# Fitting a nanobody to the strands and loops of ApaG

This site on ApaG, a protein associated with Co2+ and Mg2+ efflux, poses a problem of mixed chemistry. Its strands and loops set charged and polar groups beside greasy ones, and a binder must repay each polar group it covers for the water it displaces. All structures and outcomes here are computed by a structural model, so they are plausible but unverified.

Target sequence: MVQQVTNGIKISAKSTYNGILQQNNQLYYSFNYYISIENESQDTVKLTRRFWTIYDSLSNIDFVEGEGVVGQTPILRPKDQYTYRSNCFLSSTFGAMKGFYKMIDIHTQEEFLVAIPTFQLTTTPSLN

Starting nanobody: EVQLVESGGGLVQPGGSLRLSCAASGFTISSYQMSWVRQAPGKGLEWIGEILRTGSTFYNPSLKSLVTISRDNSKNTLYLQMNSLRAEDTATYYCTADDPFSIRPGDGFYYWGQGTTVTVSS

The two are predicted to dock like this:
Amino acid sequence: MVQQVTNGIKISAKSTYNGILQQNNQLYYSFNYYISIENESQDTVKLTRRFWTIYDSLSNIDFVEGEGVVGQTPILRPKDQYTYRSNCFLSSTFGAMKGFYKMIDIHTQEEFLVAIPTFQLTTTPSLN
Amino acid sequence: EVQLVESGGGLVQPGGSLRLSCAASGFTISSYQMSWVRQAPGKGLEWIGEILRTGSTFYNPSLKSLVTISRDNSKNTLYLQMNSLRAEDTATYYCTADDPFSIRPGDGFYYWGQGTTVTVSS
């Protein structure tokens, strides 16, 4: 599990291999990733957009952008925590994800970016 | 053609236990990643946990000691066991199924049941 704090917003990320899938005679490697967002600031913030960069060791870099996360645009008051799970699959057994969230301060309406720490997608589990 | 039907909700006393069921049709549950989510009145969706195609389970850290997810592949049914229920566990509980080929990173859940309501009250 990796963590990073931006403007008092702590992002924790981890991933788990979810098995091989086959479609049209092509193999893919499925991964779950789990994100925890904790507001350690004194401000109330809303997550409005997500941005992902996806690295696949046997493919081109991919990008994903969208509104919210898993159909939600959570509002986090000081000390609130929000956890979600989503999926990513690769054509290879090794890759990585990184990105950022766009958030807005509810009171000031100021927009800012919160970094998502880089985490690996791998079929080989940690031995520790 | 794909259908998820939750059952087993109802009124339960604080401290009680309840097992929810989700009967699936139109697909084989062991071929999909299955999840439970809930929505308390006036609140957003809260992910409870999931069971992977491999059978491994993962839980929301805030709920991990209170819930257990299992499945019975011969009945094509997903289960959620809940223990030590509290008033804040009052919610509508949904099962979901994700087709990994149809969702992109950060998308919402693909298939949903209609939900079953659990009320925890003395």

Numbering runs sequentially along each chain, not by an antibody scheme. Every swap is in the binder, and each variant is built on and compared with the reference, the best design so far.

## CDR2 and CDR3 against the strands

Problem: Binder E50 forms a salt bridge with target R85 and hydrogen bonds with N32 and Y34. Binder F58 rests on target T16 and Y34, P100 on target L21, and F101 on target L21, Q23, Y28 and F89. Is a variant with E50Y, F58L, P100Q and F101L predicted to improve on the reference?

Solution: No, it is a step backward, and the model cannot place it reliably. Losing the charge that faces target R85 is a plausible cause, but the swaps cannot be judged separately.

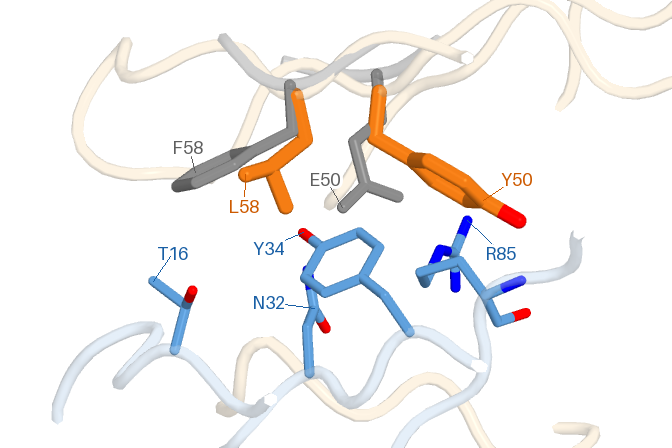
E50Y and F58L laid onto the earlier pose near target T16, N32, Y34 and R85, with old side chains gray, new ones orange and target residues blue. Here and below, any dashes link polar atoms that lie close in one sampled model; a bond that most other predictions lack is treated as absent in the text.

Problem: Binder S35 hydrogen-bonds to target R85, L52 touches target N18, and I103 touches target N87. The backbone of binder G106 hydrogen-bonds to target Y33, R50, V70 and S86. Do S35Y, L52H, I103Q and G106H together weaken or strengthen the association?

Solution: They are predicted to weaken it, and no dependable pose emerges. Rings in place of small residues may crowd the interface, though no single swap can be blamed.

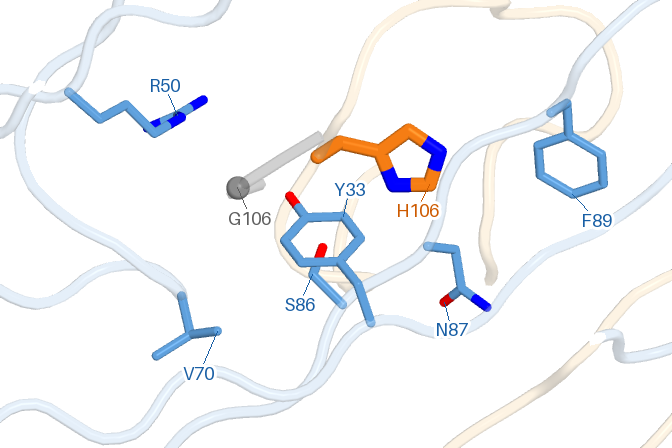
G106H with target Y33, R50, V70, S86, N87 and F89.

Problem: Would G106R alone, at that same hydrogen-bonded glycine, help or hurt the interaction?

Solution: It is expected to hurt, leaving the binder's placement uncertain. Glycine probably lets the backbone approach closely, whereas arginine, like histidine, needs room. Arginine also brings positive charge toward target R50.

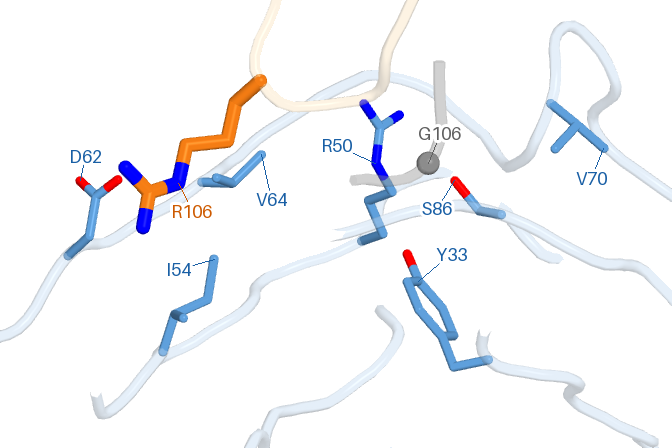
G106R laid onto the earlier pose near target Y33, R50, D62, V70 and S86.

## Along the CDR3 loop

Problem: Binder F109 only grazes target R85. Suppose F109Y were present. Would this be a poorer binder?

Solution: No, it is predicted to be a better one, and F109Y enters the reference. The tyrosine lies against target V70 and Y84 and hydrogen-bonds to the backbone of R85. Elsewhere, binder D107 gains a backbone hydrogen bond to target S86, while F101 leaves target Y28 and F89, and R104 loses its salt bridge to target D62. The added hydroxyl probably anchors a ring that was loosely held.

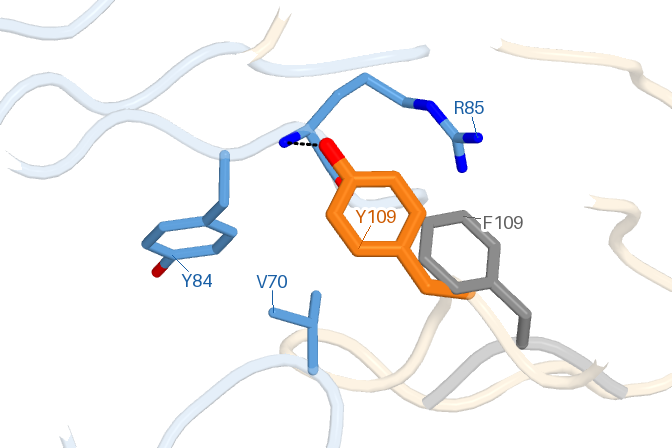
F109Y with target V70, Y84 and R85.

Problem: Binder P105 nestles among target Y33, W52, I54, V64, C88 and M97, and its backbone hydrogen-bonds to target R50. If we make P105A, do we lose affinity?

Solution: Yes, predicted affinity falls sharply, and the model finds no convincing pose. Proline likely both fills this hydrophobic pocket and stiffens the loop, jobs that the smaller, more flexible alanine does poorly.

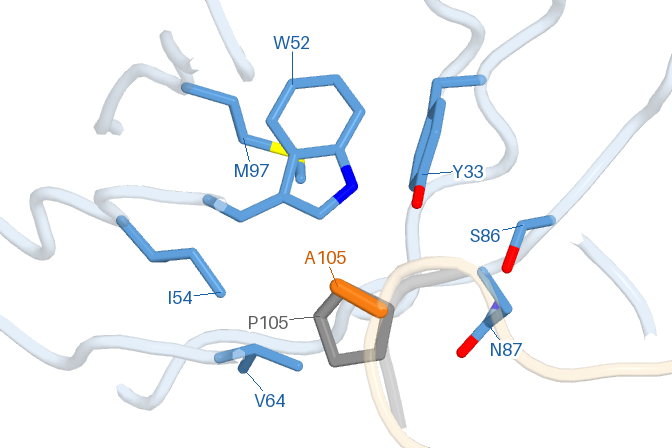
P105A with target Y33, W52, I54, V64 and M97.

Problem: Binder F58 now touches target T16, and F101 meets target L21, Q22 and Q23. Binder I103 brushes target F89, and binder Y110 has no lasting contact. How would you characterise the outcome of F58N, F101L, I103L and Y110G?

Solution: Predicted binding improves, and all four swaps are carried forward. Binder N58 hydrogen-bonds to target Y34, and L101 fits against target L21, Q23, Y28 and F89. Binder L103 only skims the target, and G110 stays clear. In the framework, L45 gains backbone hydrogen bonds to target Q72 and Y82, and N60 reaches target T83, though binder D107 loses its bond to target S86. A better fit at 58 or 101 could explain the gain, but this variant isolates neither.

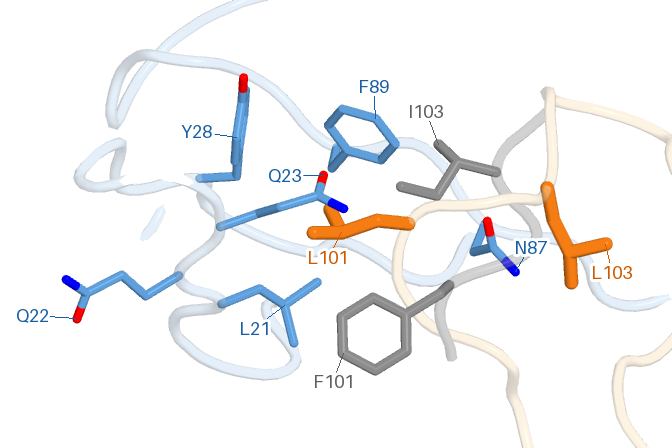
F101L and I103L with target L21, Q22, Q23, Y28, N87 and F89.

Problem: Binder L101 and P105 hold the contacts just described, L103 skims target N87 and F89, and Y109 leans on target V70 and R85. Is the combination of L101F, L103P, P105A and Y109F predicted to improve on the reference?

Solution: No, it is a large step backward, with no trustworthy pose. P105A was very damaging alone and may be enough to explain this, although the other swaps could contribute.

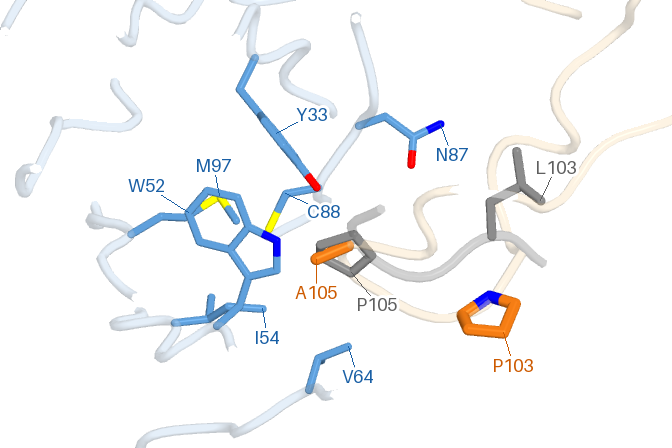
P105A and L103P with target Y33, W52, I54, V64, N87, C88 and M97.

## CDR2 and its polar surroundings

Problem: Binder S56 makes no steady contact with the target. Does S56T weaken or strengthen the association?

Solution: It does neither appreciably in the prediction, and the reference keeps serine. Threonine also finds no partner, so its extra methyl group presumably matters little.

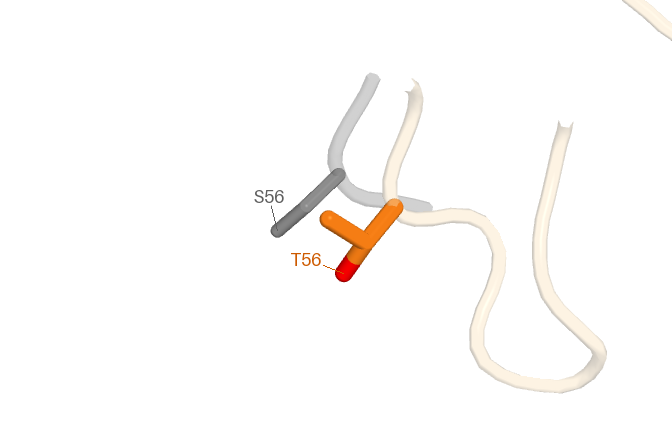
S56T, with no target residue close enough to be drawn.

Problem: Binder Q33 hydrogen-bonds to target N18 and N32, binder E50 and D98 both pair with target R85, and binder G108 grazes target V70. Would Q33Y, E50R, D98A and G108T together help or hurt?

Solution: They are predicted to hurt badly, and the pose becomes uncertain. Target R85 loses its acidic partners and would face another arginine. Repulsion is a reasonable guess, but these swaps come as a group.

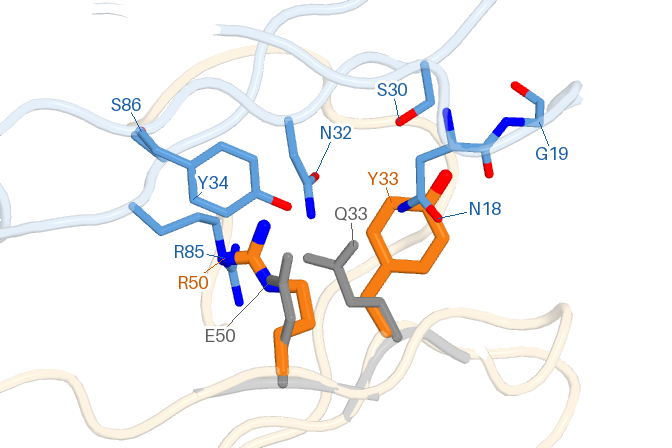
E50R and Q33Y laid onto the earlier pose near target N18, N32, Y34 and R85.

Problem: Suppose E50F alone replaced the glutamate that bonds to target N32, Y34 and R85. Would this be a poorer binder?

Solution: Yes, a far poorer one according to the model, which cannot settle on a placement. Phenylalanine offers neither charge nor hydrogen-bonding oxygens, and its bulk seems no substitute in this polar patch.

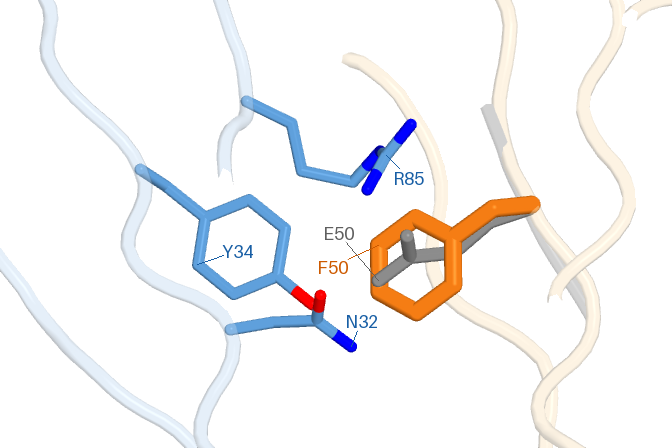
E50F with target N32, Y34 and R85.

## The target loop and neighbouring strands

Problem: Binder G108 makes only glancing contact with V70, in a target loop. If we make G108L, do we lose affinity?

Solution: No, we gain predicted affinity, and G108L joins the reference. Leucine settles against target V70 and G71, probably burying nonpolar surface that glycine left open. The salt bridge from binder D98 to target R85 disappears, apparently an affordable loss. Compare binder G106: nearby glycines can differ greatly in their tolerance for a side chain.

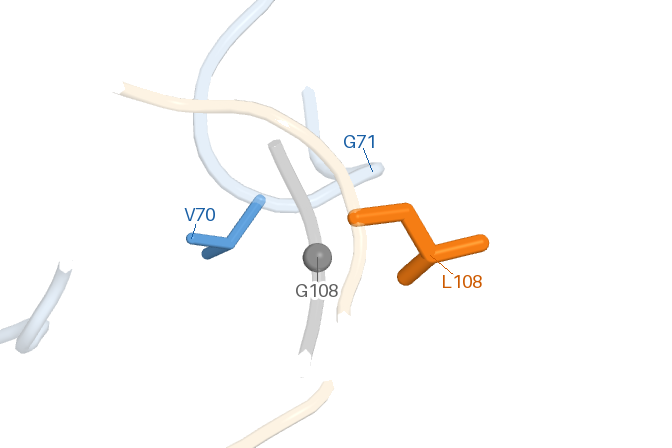
G108L with target V70 and G71.

Problem: Binder L101 sits against target L21, Q23, Y28 and F89. How would you characterise the outcome of L101F?

Solution: Predicted binding is impaired, so leucine stays. Phenylalanine touches the same residues, so the local contacts do not explain the result. Farther away, binder Q33 loses contact with target R85, and binder K43 approaches the like-charged target R77, which may reflect a less favorable seating.

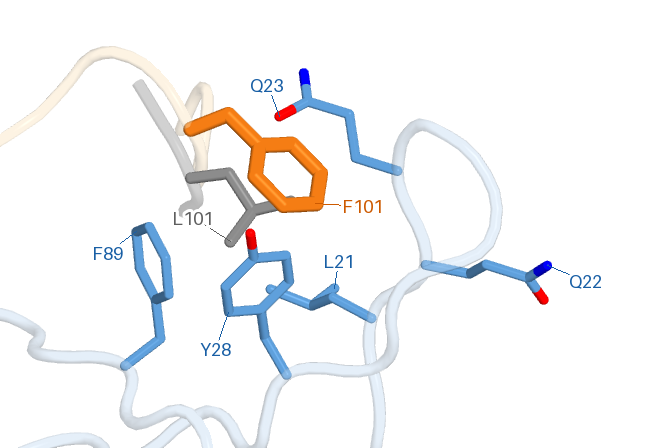
L101F with target L21, Q22, Q23, Y28 and F89.

Problem: Binder E50 still hydrogen-bonds to target N32 and Y34 and pairs with R85. Is E50Q predicted to be an improvement on the reference?

Solution: No, it is a large step backward, and the binder has no reliable placement. Glutamine keeps roughly the same shape and can still hydrogen-bond, but it is neutral. Together with the other swaps here, this suggests that the negative charge itself matters.

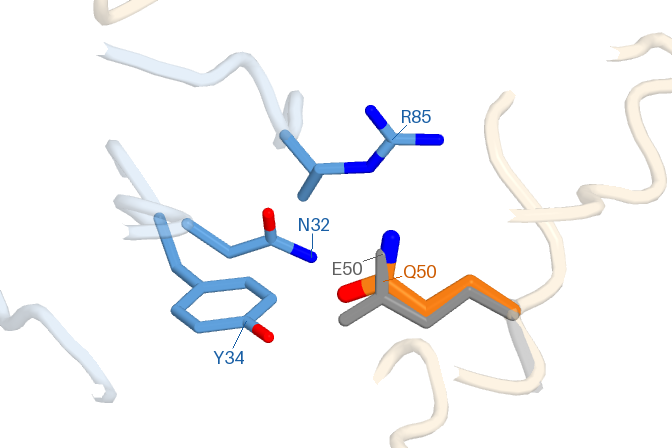
E50Q laid onto the earlier pose near target N32, Y34 and R85.

Problem: Binder L101 covers the patch around target L21, and binder S102 has no regular partner. Binder L108 rests on target V70 and G71, while Y109 touches target V70 and R85 and bonds to the latter's backbone. Do L101F, S102N, L108G and Y109F weaken or strengthen the association?

Solution: They greatly weaken the modelled association. Binder F101 keeps the patch and adds target Q22, and N102 stays free, but G108 and F109 scarcely reach the target. Binder P105 also loses target W52, while D98 regains its salt bridge. Undoing several individually favorable choices probably adds up, though their shares are unknown.

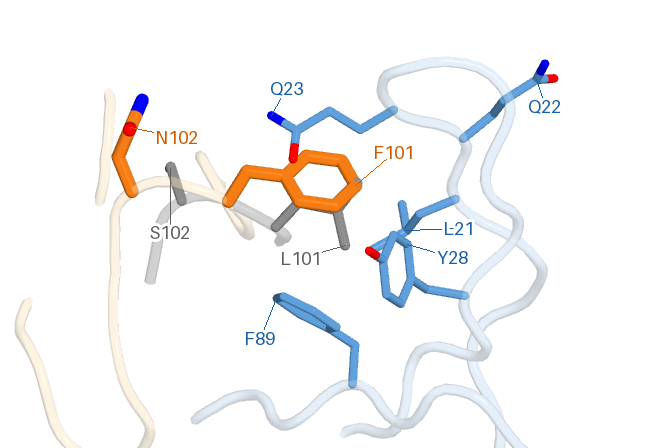
L101F and S102N with target L21, Q22, Q23, Y28 and F89.

Problem: Binder S56, S102 and G110 have no lasting contacts, while L108 lies on target V70 and G71. Would S56T, S102T, L108G and G110A help or hurt?

Solution: They are expected to hurt severely. Binder G108 merely brushes the target loop, the other new residues find no partners, and the restored D98 salt bridge does not compensate. Losing leucine is the likeliest cause, although the swaps at 102 and 110 might also alter the shape of CDR3.

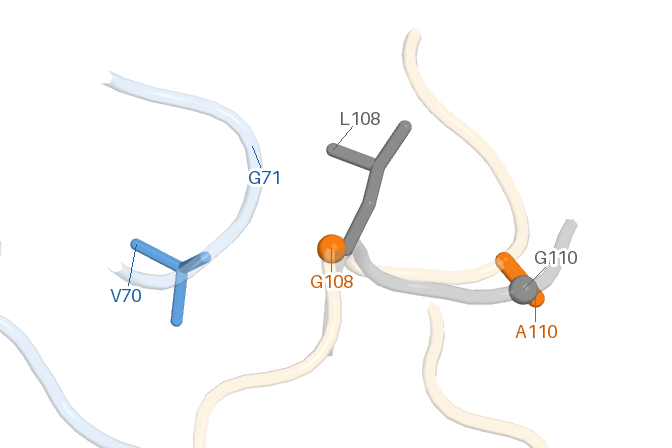
L108G and G110A with target V70 and G71.

Problem: Binder D107 forms a salt bridge with target R50. Suppose D107L were present. Would this be a poorer binder?

Solution: Yes, it is predicted to be far poorer, and aspartate stays. Leucine only lightly touches target R50, V70 and S86, probably leaving the arginine without a countercharge. Binder D98 again pairs with target R85, without rescuing the variant.

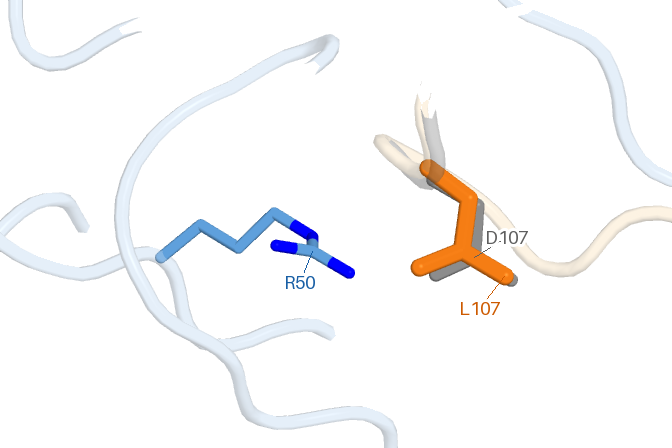
D107L with target R50.

## The whole interface

The best design carries F58N, F101L, I103L, G108L, F109Y and Y110G. It is predicted to bind far better than the starting nanobody, with moderate confidence in the modelled interface.

Final sequence: EVQLVESGGGLVQPGGSLRLSCAASGFTISSYQMSWVRQAPGKGLEWIGEILRTGSTNYNPSLKSLVTISRDNSKNTLYLQMNSLRAEDTATYYCTADDPLSLRPGDLYGYWGQGTTVTVSS

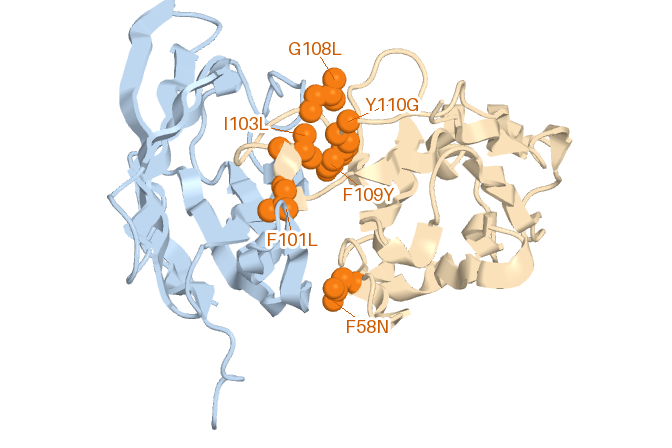
The final complex, with the target pale blue, the binder pale orange and side chains that differ from the start as orange spheres.

The predictions favor acidic side chains opposite the target's arginines: binder E50 for target R85, and binder D107 for target R50. Not every salt bridge counts equally, since the one from binder D98 appears dispensable.

In CDR3, they favor proline at 105 for the hydrophobic pocket and glycine at 106 for close backbone hydrogen bonding. Leucine at 108 covers target V70 and G71, tyrosine at 109 reaches the backbone of target R85, and leucine is preferred to phenylalanine at 101. Binder N58 offers target Y34 a polar partner, though its separate value is untested, and position 56 accepts serine or threonine.

The changes to avoid, by these predictions, are removing the charge at binder 50 or 107, adding bulk at 106, and trimming the side chains at 105 or 108.